# Designing a minibinder against a HEPN domain-containing protein

The target is a HEPN domain-containing protein from Geoalkalibacter.

Target sequence: MNAAAHEWLAKAREDLLAVEKLADDDDLTSIAAFHAQQCAEKSLKAVLEAHGQKVPRTHDLVRLNELVQGCVAVECDEDVLGELSTVYLEARYPSDLGLLPHGRPLPSDIARYRQAVKAIYDKISCFLEKP

Starting minibinder sequence: SMEEVRAMAEYFEELMRAYEGTDDPEVRRALAKELLRLYYFVKRFRDALKAAGDDSPRGRRVLRAAKRLIFAIARYLLYILQ

The predicted pose of the binder on its target:
């Protein structure tokens, strides 16, 4: 595995650690969800990097997963990938309406995201570290 | 209702066509802002459906359609804003 792919995985692991540390904090679900999105994004980009593919500047996890399927079979919950992509969009471009609050992710959502991105990270890490 | 979801989806398609049909950065910025407003409007609509708690097959179908529209708008926004 090349140095750039190693760097993607190292940063993804830091994001996974952040999710793990925040998972039980009901007040920080938006932050936990953001790190879950980043963990998945960096894990998927590591696959593209390791296979000499162009790494697109995108935060759309569904798109990244589509590209990765040409390199490795990764078990992914498409609904979780879609939800985490919306988490990124909302973090960068929050509503400016201000009059109506919108909800943060529920603790049960964080449990689903944690499980899904840990599985993605673990499988990719195992695959790319094989001799 | 399903009619409401279809109307929002049609508006989304109109905004996409308008965005793709112009090179003017000011018009593109205004259209992206309108797309964001639509995104948050569909989210509030989805949240209202969830709060209503209609577990019938029809209610579940409307909720699923709203969720799919949210994902479609989000993916387009991520594409044009990067």
């Amino acid at each position: 595995m090349n140095a750039a792919a190693h760097e993607w995985l190292a940063k993804a692991r830091e994001d996974l650690l952040a999710v793990e540390k925040l998972a039980d904090d009901d007040d920080l679900t938006s932050i936990a969800a953001f790190h879950a999105q980043q963990c998945a994004e960096k894990s998927l980009k590591a696959v593209l990097e390791a296979h000499g593919q162009k790494v697109p500047r995108t935060h759309d996890l569904v798109r990244l997963n589509e590209l990765v399927q040409g390199c490795v079979a990764v078990e992914c919950d498409e609904d979780v990938l879609g939800e985490l992509s919306t988490v990124y969009l909302e973090a960068r471009y929050p509503s400016d309406l201000g009059l109506l609050p919108h909800g943060r992710p529920l603790p049960s959502d964080i449990a689903r995201y944690r499980q899904a991105v840990k599985a993605i990270y673990d499988k990719i890490s195992c695959f790319l570290e094989k001799p | 209702s399903m009619e409401e979801v279809r109307a929002m989806a049609e508006y989304f398609e109109e905004l996409m066509r308008a965005y793709e049909g112009t090179d003017d950065p000011e018009v593109r910025r205004a259209l992206a802002k309108e797309l964001l407003r639509l995104y948050y409007f569909v989210k509030r609509f989805r949240d209202a459906l969830k709060a209503a708690g209609d577990d019938s097959p029809r209610g579940r179908r409307v909720l699923r359609a709203a969720k799919r529209l949210i994902f479609a708008i989000a993916r387009y926004l991520l594409y044009i804003l990067q």

All structures and binding effects described here are computational predictions, with no experimental measurement behind them.

## Trial 1: L35F, R44G and V62A

Binder residues L35 and R44 lie in helix 2, and V62 in helix 3. R44 grazes target L97, while the other two make no lasting contact. With all three replaced, predicted binding is essentially unchanged, and the starting sequence remains the working design.

F35 and A62 stay out of the interface, G44 just reaches target P101, and binder L78 loses its contact with target Y88. The replaced side chains probably contribute little in this design.

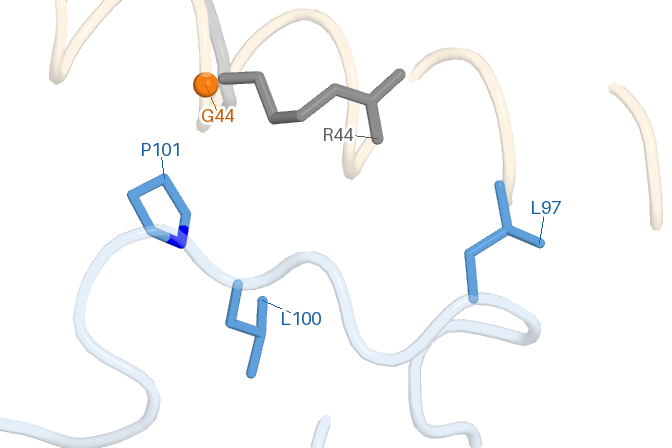
R44G near target L97, L100 and P101, with the old side chain in gray, the new one in orange and target residues in blue. In every panel, a dashed line is a polar contact in that particular model; the description keeps to bonds found in a majority of the models.

## Trial 2: Y39K

Y39, in binder helix 2, rests against target L89 and E90 and forms a hydrogen bond with E90. With lysine here, predicted affinity decreases sharply, and the tyrosine stays.

Although lysine could in principle pair with E90, K39 finds no stable partner. The binder shifts, bringing its A74 against target T86, while its Y40 loses E90, P94 and the hydrogen bond to the Y93 backbone. The tyrosine probably holds the helix in place through a broad ring surface that a flexible chain cannot supply.

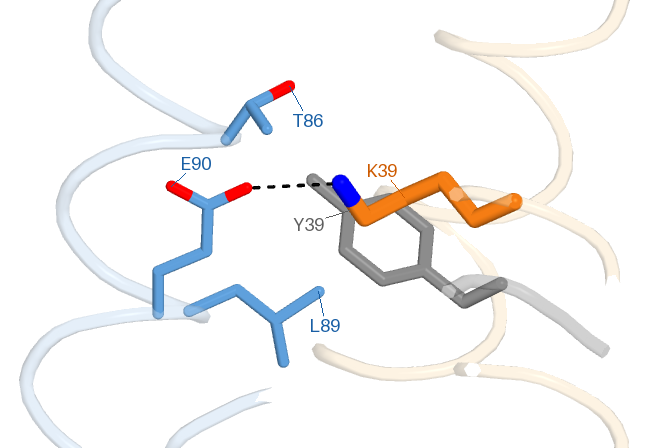
Y39K with target T86, L89 and E90.

## Trial 3: K43F

One turn along helix 2, binder K43 lies against target E90 and forms a salt bridge with it. The phenylalanine variant ranks far worse and is dropped.

F43 meets target P101 and H102 instead, while binder R37 gains a contact with target L97 and binder Y40 with P101. These additions apparently cannot make up for leaving E90 without the lysine's positive charge.

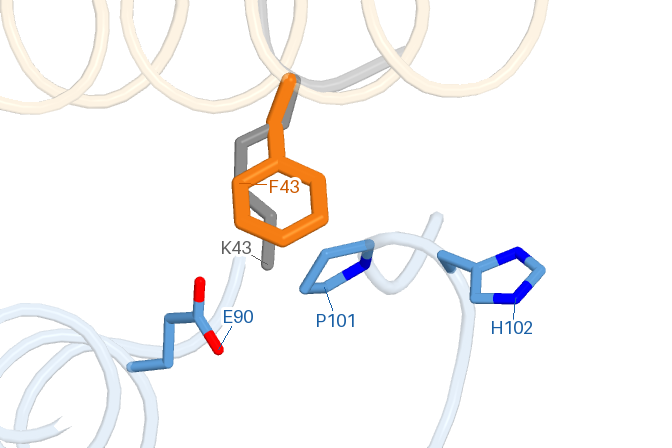
K43F with target E90, P101 and H102.

## Trial 4: K67R, F71Y and L78A

All three positions belong to binder helix 3. K67 forms salt bridges with target D79 and E83, F71 covers target G82, E83 and T86, and L78 nestles among target H59, D60, S85, Y88 and L89. Predicted binding is greatly reduced, so none of the replacements is kept.

The complex cannot be modelled reliably, which leaves no new contacts to interpret. Shortening the well-surrounded L78 could leave a cavity, and the hydroxyl of Y71 could crowd the target helix, but this trial cannot separate the causes.

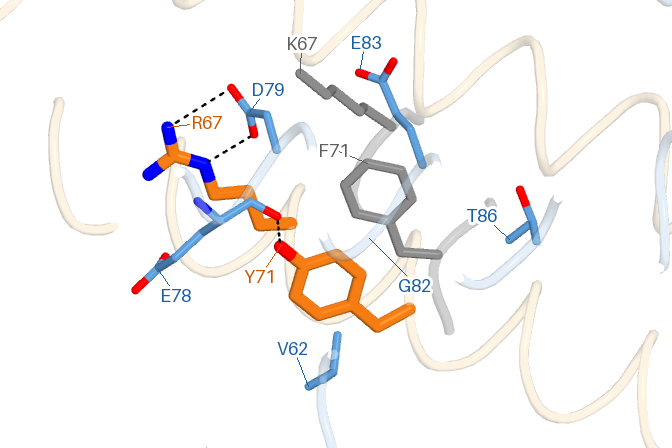
F71Y and K67R with target D79, G82, E83 and T86 among the nearby residues.

## Trial 5: L36I, Y40Q and Q82E

In binder helix 2, L36 touches target Y93. Y40 contacts target E90, P94 and S95 and makes hydrogen bonds to the backbone of Y93 and S95. The binder's last residue, Q82, brushes target R57, T58 and H59. This combination is predicted to bind worse and is set aside.

The binder moves: I36 now meets target L97 and L99, Q40 meets L99, and E82 meets H59. Binder F71 gains target D79, but binder K43 no longer lies against E90. Losing the hold on the Y93 loop is a plausible cause, though no single replacement can be blamed.

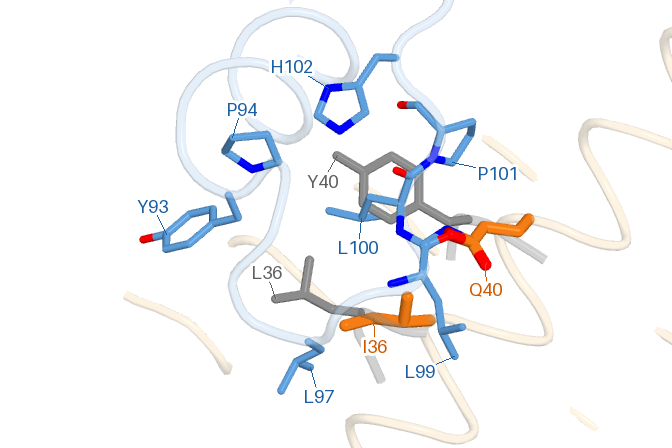
Y40Q and L36I with target Y93, P94, L97, L99 and neighboring residues.

## Trial 6: L81A

Near the end of helix 3, binder L81 leans on target Y93 and also makes a backbone hydrogen bond to it. Predicted affinity is much lower with alanine, and leucine is retained.

A81 still touches Y93, but the hydrogen bond is gone. Alanine has the same backbone groups as leucine, so that loss is probably indirect. The larger side chain likely buries more of the aromatic ring and steadies the end of the helix.

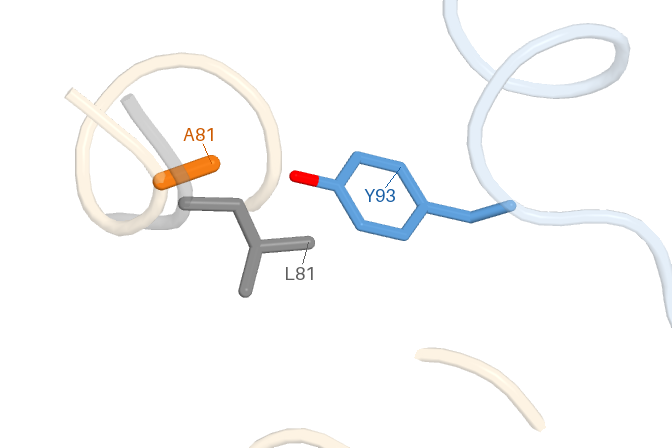
L81A beside target Y93.

## Trial 7: Y40T

This time Y40, the binder's link to target E90 and the Y93–S95 loop, is replaced alone. The design ranks far worse, and Y40 stays.

T40 touches only target L99, and binder L36 loses Y93 as well. Threonine has a hydroxyl, but carries it close to the helix, probably too far from the loop backbone to stand in for tyrosine.

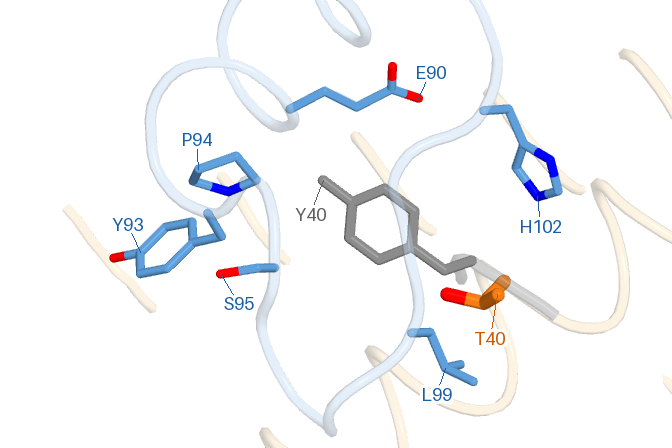
Y40T with target E90, Y93, P94, S95 and L99.

## Trial 8: K67N

Asparagine replaces the helix 3 lysine that pairs with target D79 and E83. Predicted affinity is about the same, and the working design keeps K67.

N67 forms no persistent contact, so the salt bridges disappear at no evident cost. They may be exposed enough that water serves these charges about equally well. A salt bridge in a model does not by itself show that a position matters.

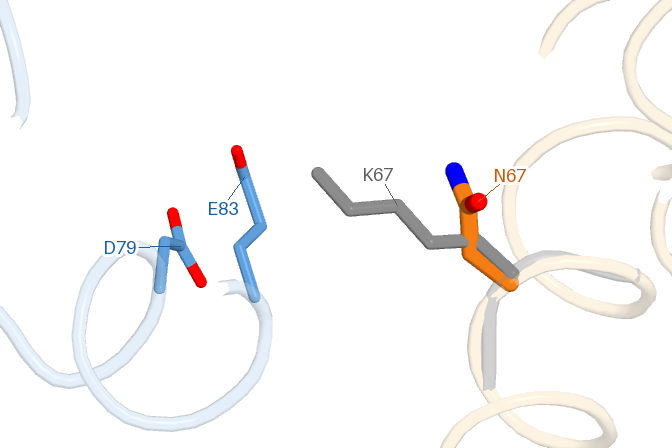
K67N with target D79 and E83.

## Trial 9: A74T

A74 sits in binder helix 3 between F71 and L78, only just reaching target T86 and L89. With threonine, predicted binding is improved, and this variant becomes the working design.

T74 fits against target S85, T86 and L89. Elsewhere, binder L78 gives up S85 and binder R37 gains target L97. The small branched side chain probably fills space that alanine leaves open, and its mix of methyl and hydroxyl groups suits a partly polar patch.

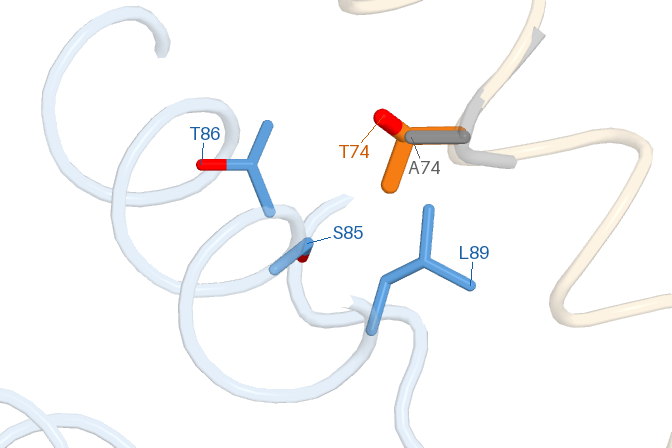
A74T with target S85, T86 and L89.

## Trial 10: Y40S, R68Y and F71D

Binder Y40 holds target E90 and the Y93 loop, binder F71 covers the target helix around G82, and binder R68, in helix 3, has no regular partner. Predicted affinity falls steeply, and all three replacements are discarded.

No dependable binding arrangement emerges. Serine probably lacks the reach needed at position 40, and D71 would put a negative charge near target E83. Both are reasonable suspects, but their separate effects are unknown.

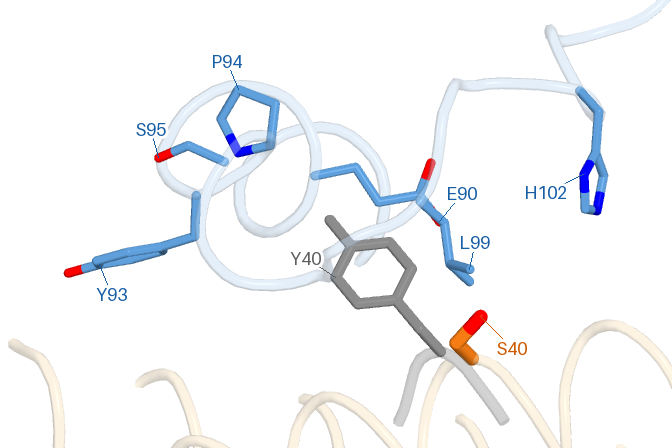
Y40S with target E90, Y93, P94 and S95.

## Trial 11: K43Y

Binder K43, the salt-bridge partner of target E90, now becomes tyrosine. The variant is predicted to bind far worse and is not carried forward.

Y43 contacts target H102 and leaves E90. Both aromatic replacements at this position behave alike, which suggests that a positive charge on a flexible chain is what suits it.

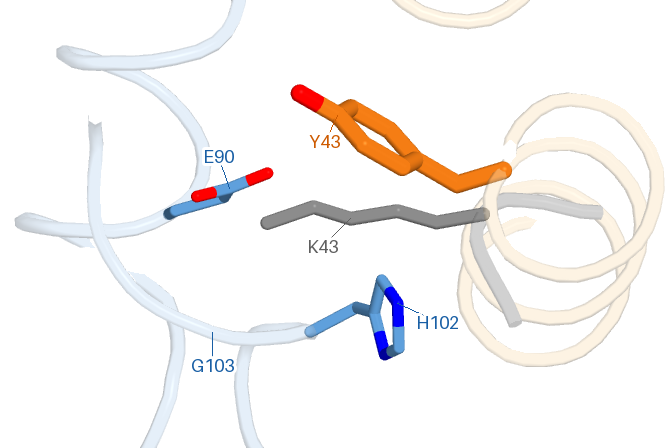
K43Y with target E90, H102 and G103.

## Trial 12: K67L

In the current working design, binder K67 pairs with target D79. Leucine leaves predicted binding effectively unchanged, so the lysine remains.

L67 does not engage the target, but binder R64 forms a salt bridge with D79 and binder F71 also reaches that residue. These contacts may compensate. Since asparagine is tolerated without them, however, the simpler inference is that position 67 contributes little.

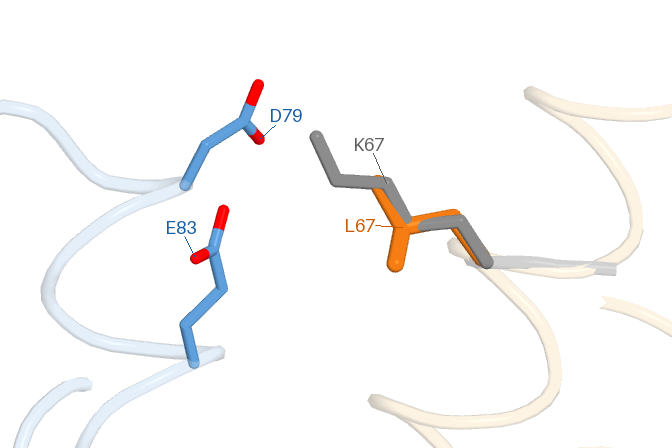
K67L with target D79 and E83.

## Trial 13: D23S, R61A and V62A

Binder D23 lies in a loop and binder R61 and V62 in helix 3, none in sustained contact with the target. The variant ranks about level with the working design and is not adopted.

The new residues also stay clear of the target, which probably explains why the replacements make so little difference.

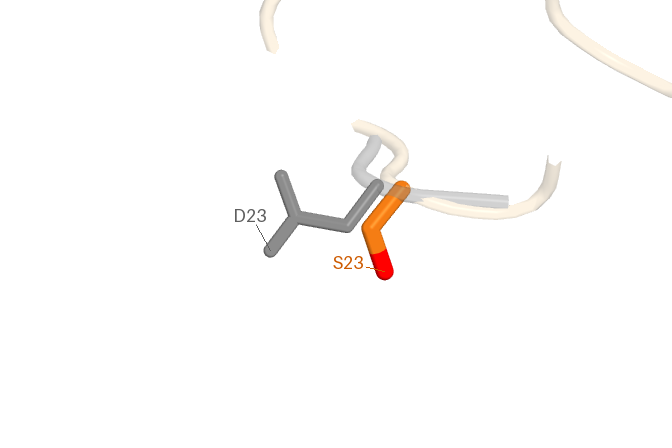
D23S, with no target residue close enough to be drawn.

## Trial 14: Q82M

The binder's terminal Q82 makes only glancing contact with target R57 and T58. With methionine, predicted affinity is far lower, and glutamine is kept.

M82 settles against target H59, Y88, R92 and Y93, while binder L78 loses Y88. Methionine may compete with L78 for this surface, although the contacts do not readily explain so large a drop. Touching more of the target is no guarantee of better predicted binding.

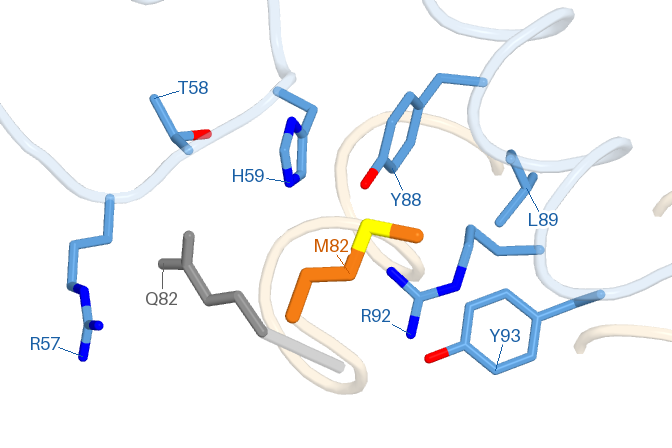
Q82M with target H59, Y88, R92, Y93 and their neighbors.

## Trial 15: R68N

Binder R68, in helix 3, has no consistent contact with the target. Predicted binding is about the same with asparagine, and the working design stands.

N68 likewise has no partner, and binder R64 picks up a salt bridge with target D79. As with the position 67 variants, charge pairing around D79 seems to carry little weight.

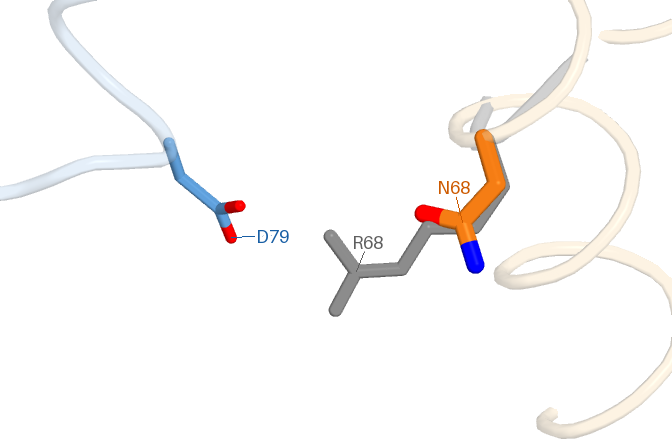
R68N near target D79.

## Trial 16: Y40F

Phenylalanine removes just the hydroxyl from binder Y40, which lies against target E90, P94 and S95 and hydrogen-bonds to the backbone of Y93 and S95. Predicted binding is strongly reduced, so tyrosine is retained.

F40 still touches E90 and S95, but loses P94 and the hydrogen bonds. Threonine shows that a hydroxyl alone is insufficient, and phenylalanine shows the same for a ring. The position appears to need a hydroxyl held out at tyrosine's length.

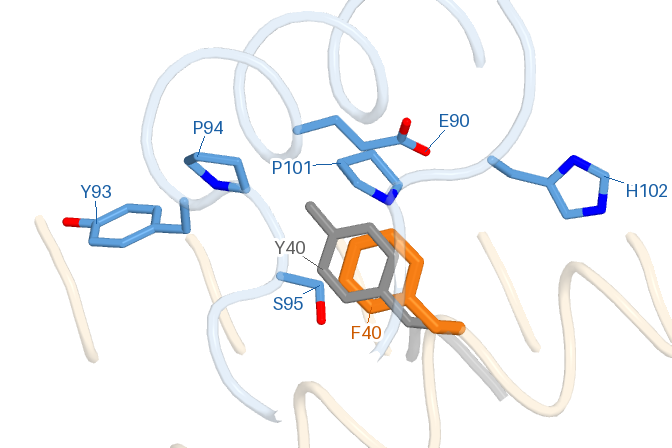
Y40F with target E90, Y93, P94 and S95.

## Trial 17: Y11R, F41Q and D47L

Binder Y11 is in helix 1, and binder F41 and D47 are in helix 2. None makes a lasting contact with the target. Predicted affinity increases greatly, and the variant becomes the working design.

R11 and Q41 remain outside the interface, while L47 lies against target L97 and H102. Binder Y40 and K43 also gain L97, and binder R44 forms a salt bridge with target D96. Binder R37 releases L97, and Y40 gives up P94 and its hydrogen bond to S95 while keeping the one to Y93.

Exchanging an acid for leucine plausibly completes a nonpolar patch around L97 and removes a like charge from the vicinity of D96. Still, D47L is never tested alone, and the other replacements may help by altering the binder's own fold.

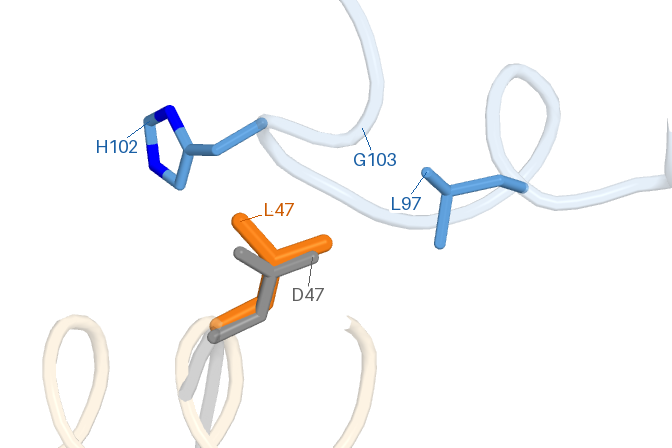
D47L with target L97, H102 and G103.

## The final design and what the target favors

The best design overall comes from trial 17. It carries Y11R, F41Q, D47L and A74T, ranks far better than the start, and has a confidently predicted interface.

Final sequence: SMEEVRAMAERFEELMRAYEGTDDPEVRRALAKELLRLYYQVKRFRLALKAAGDDSPRGRRVLRAAKRLIFAITRYLLYILQ

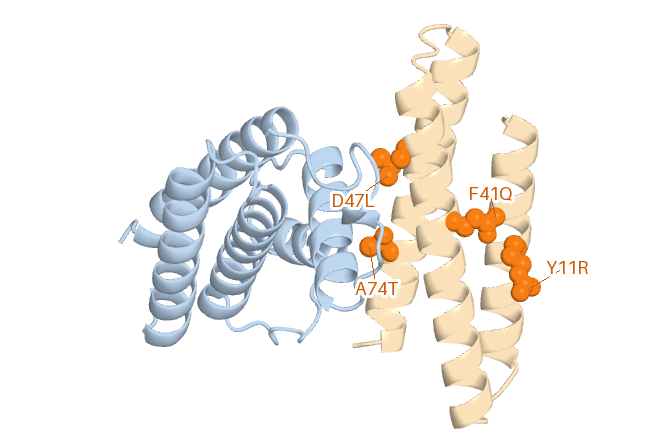
The final complex, with the target in pale blue, the binder in pale orange and the side chains that differ from the start as orange spheres.

On binder helix 2, the predictions favor tyrosine at 39 against target L89 and E90, tyrosine at 40 to reach the Y93 backbone, and lysine at 43 to pair with E90. They also favor the combination that places leucine at 47 by target L97 and H102, with binder R44 meeting target D96.

On helix 3, they favor a small branched threonine at 74 against target S85, T86 and L89, and leucine at 81 against target Y93. Binder F71 and L78 supply further nonpolar surface, though they are changed only in combinations. Binder L77 contacts target L89 and binder R75 pairs with target D60 and E66, but neither is tested. Positions 67 and 68 tolerate the single replacements tried.

The predictions argue against lysine at 39, shortening Y40 or removing its hydroxyl, aromatic rings at 43, alanine at 81 and methionine at 82. Overall, they favor preserving the polar contacts to target E90 and the Y93 backbone while fitting side chains snugly around target L89 and L97.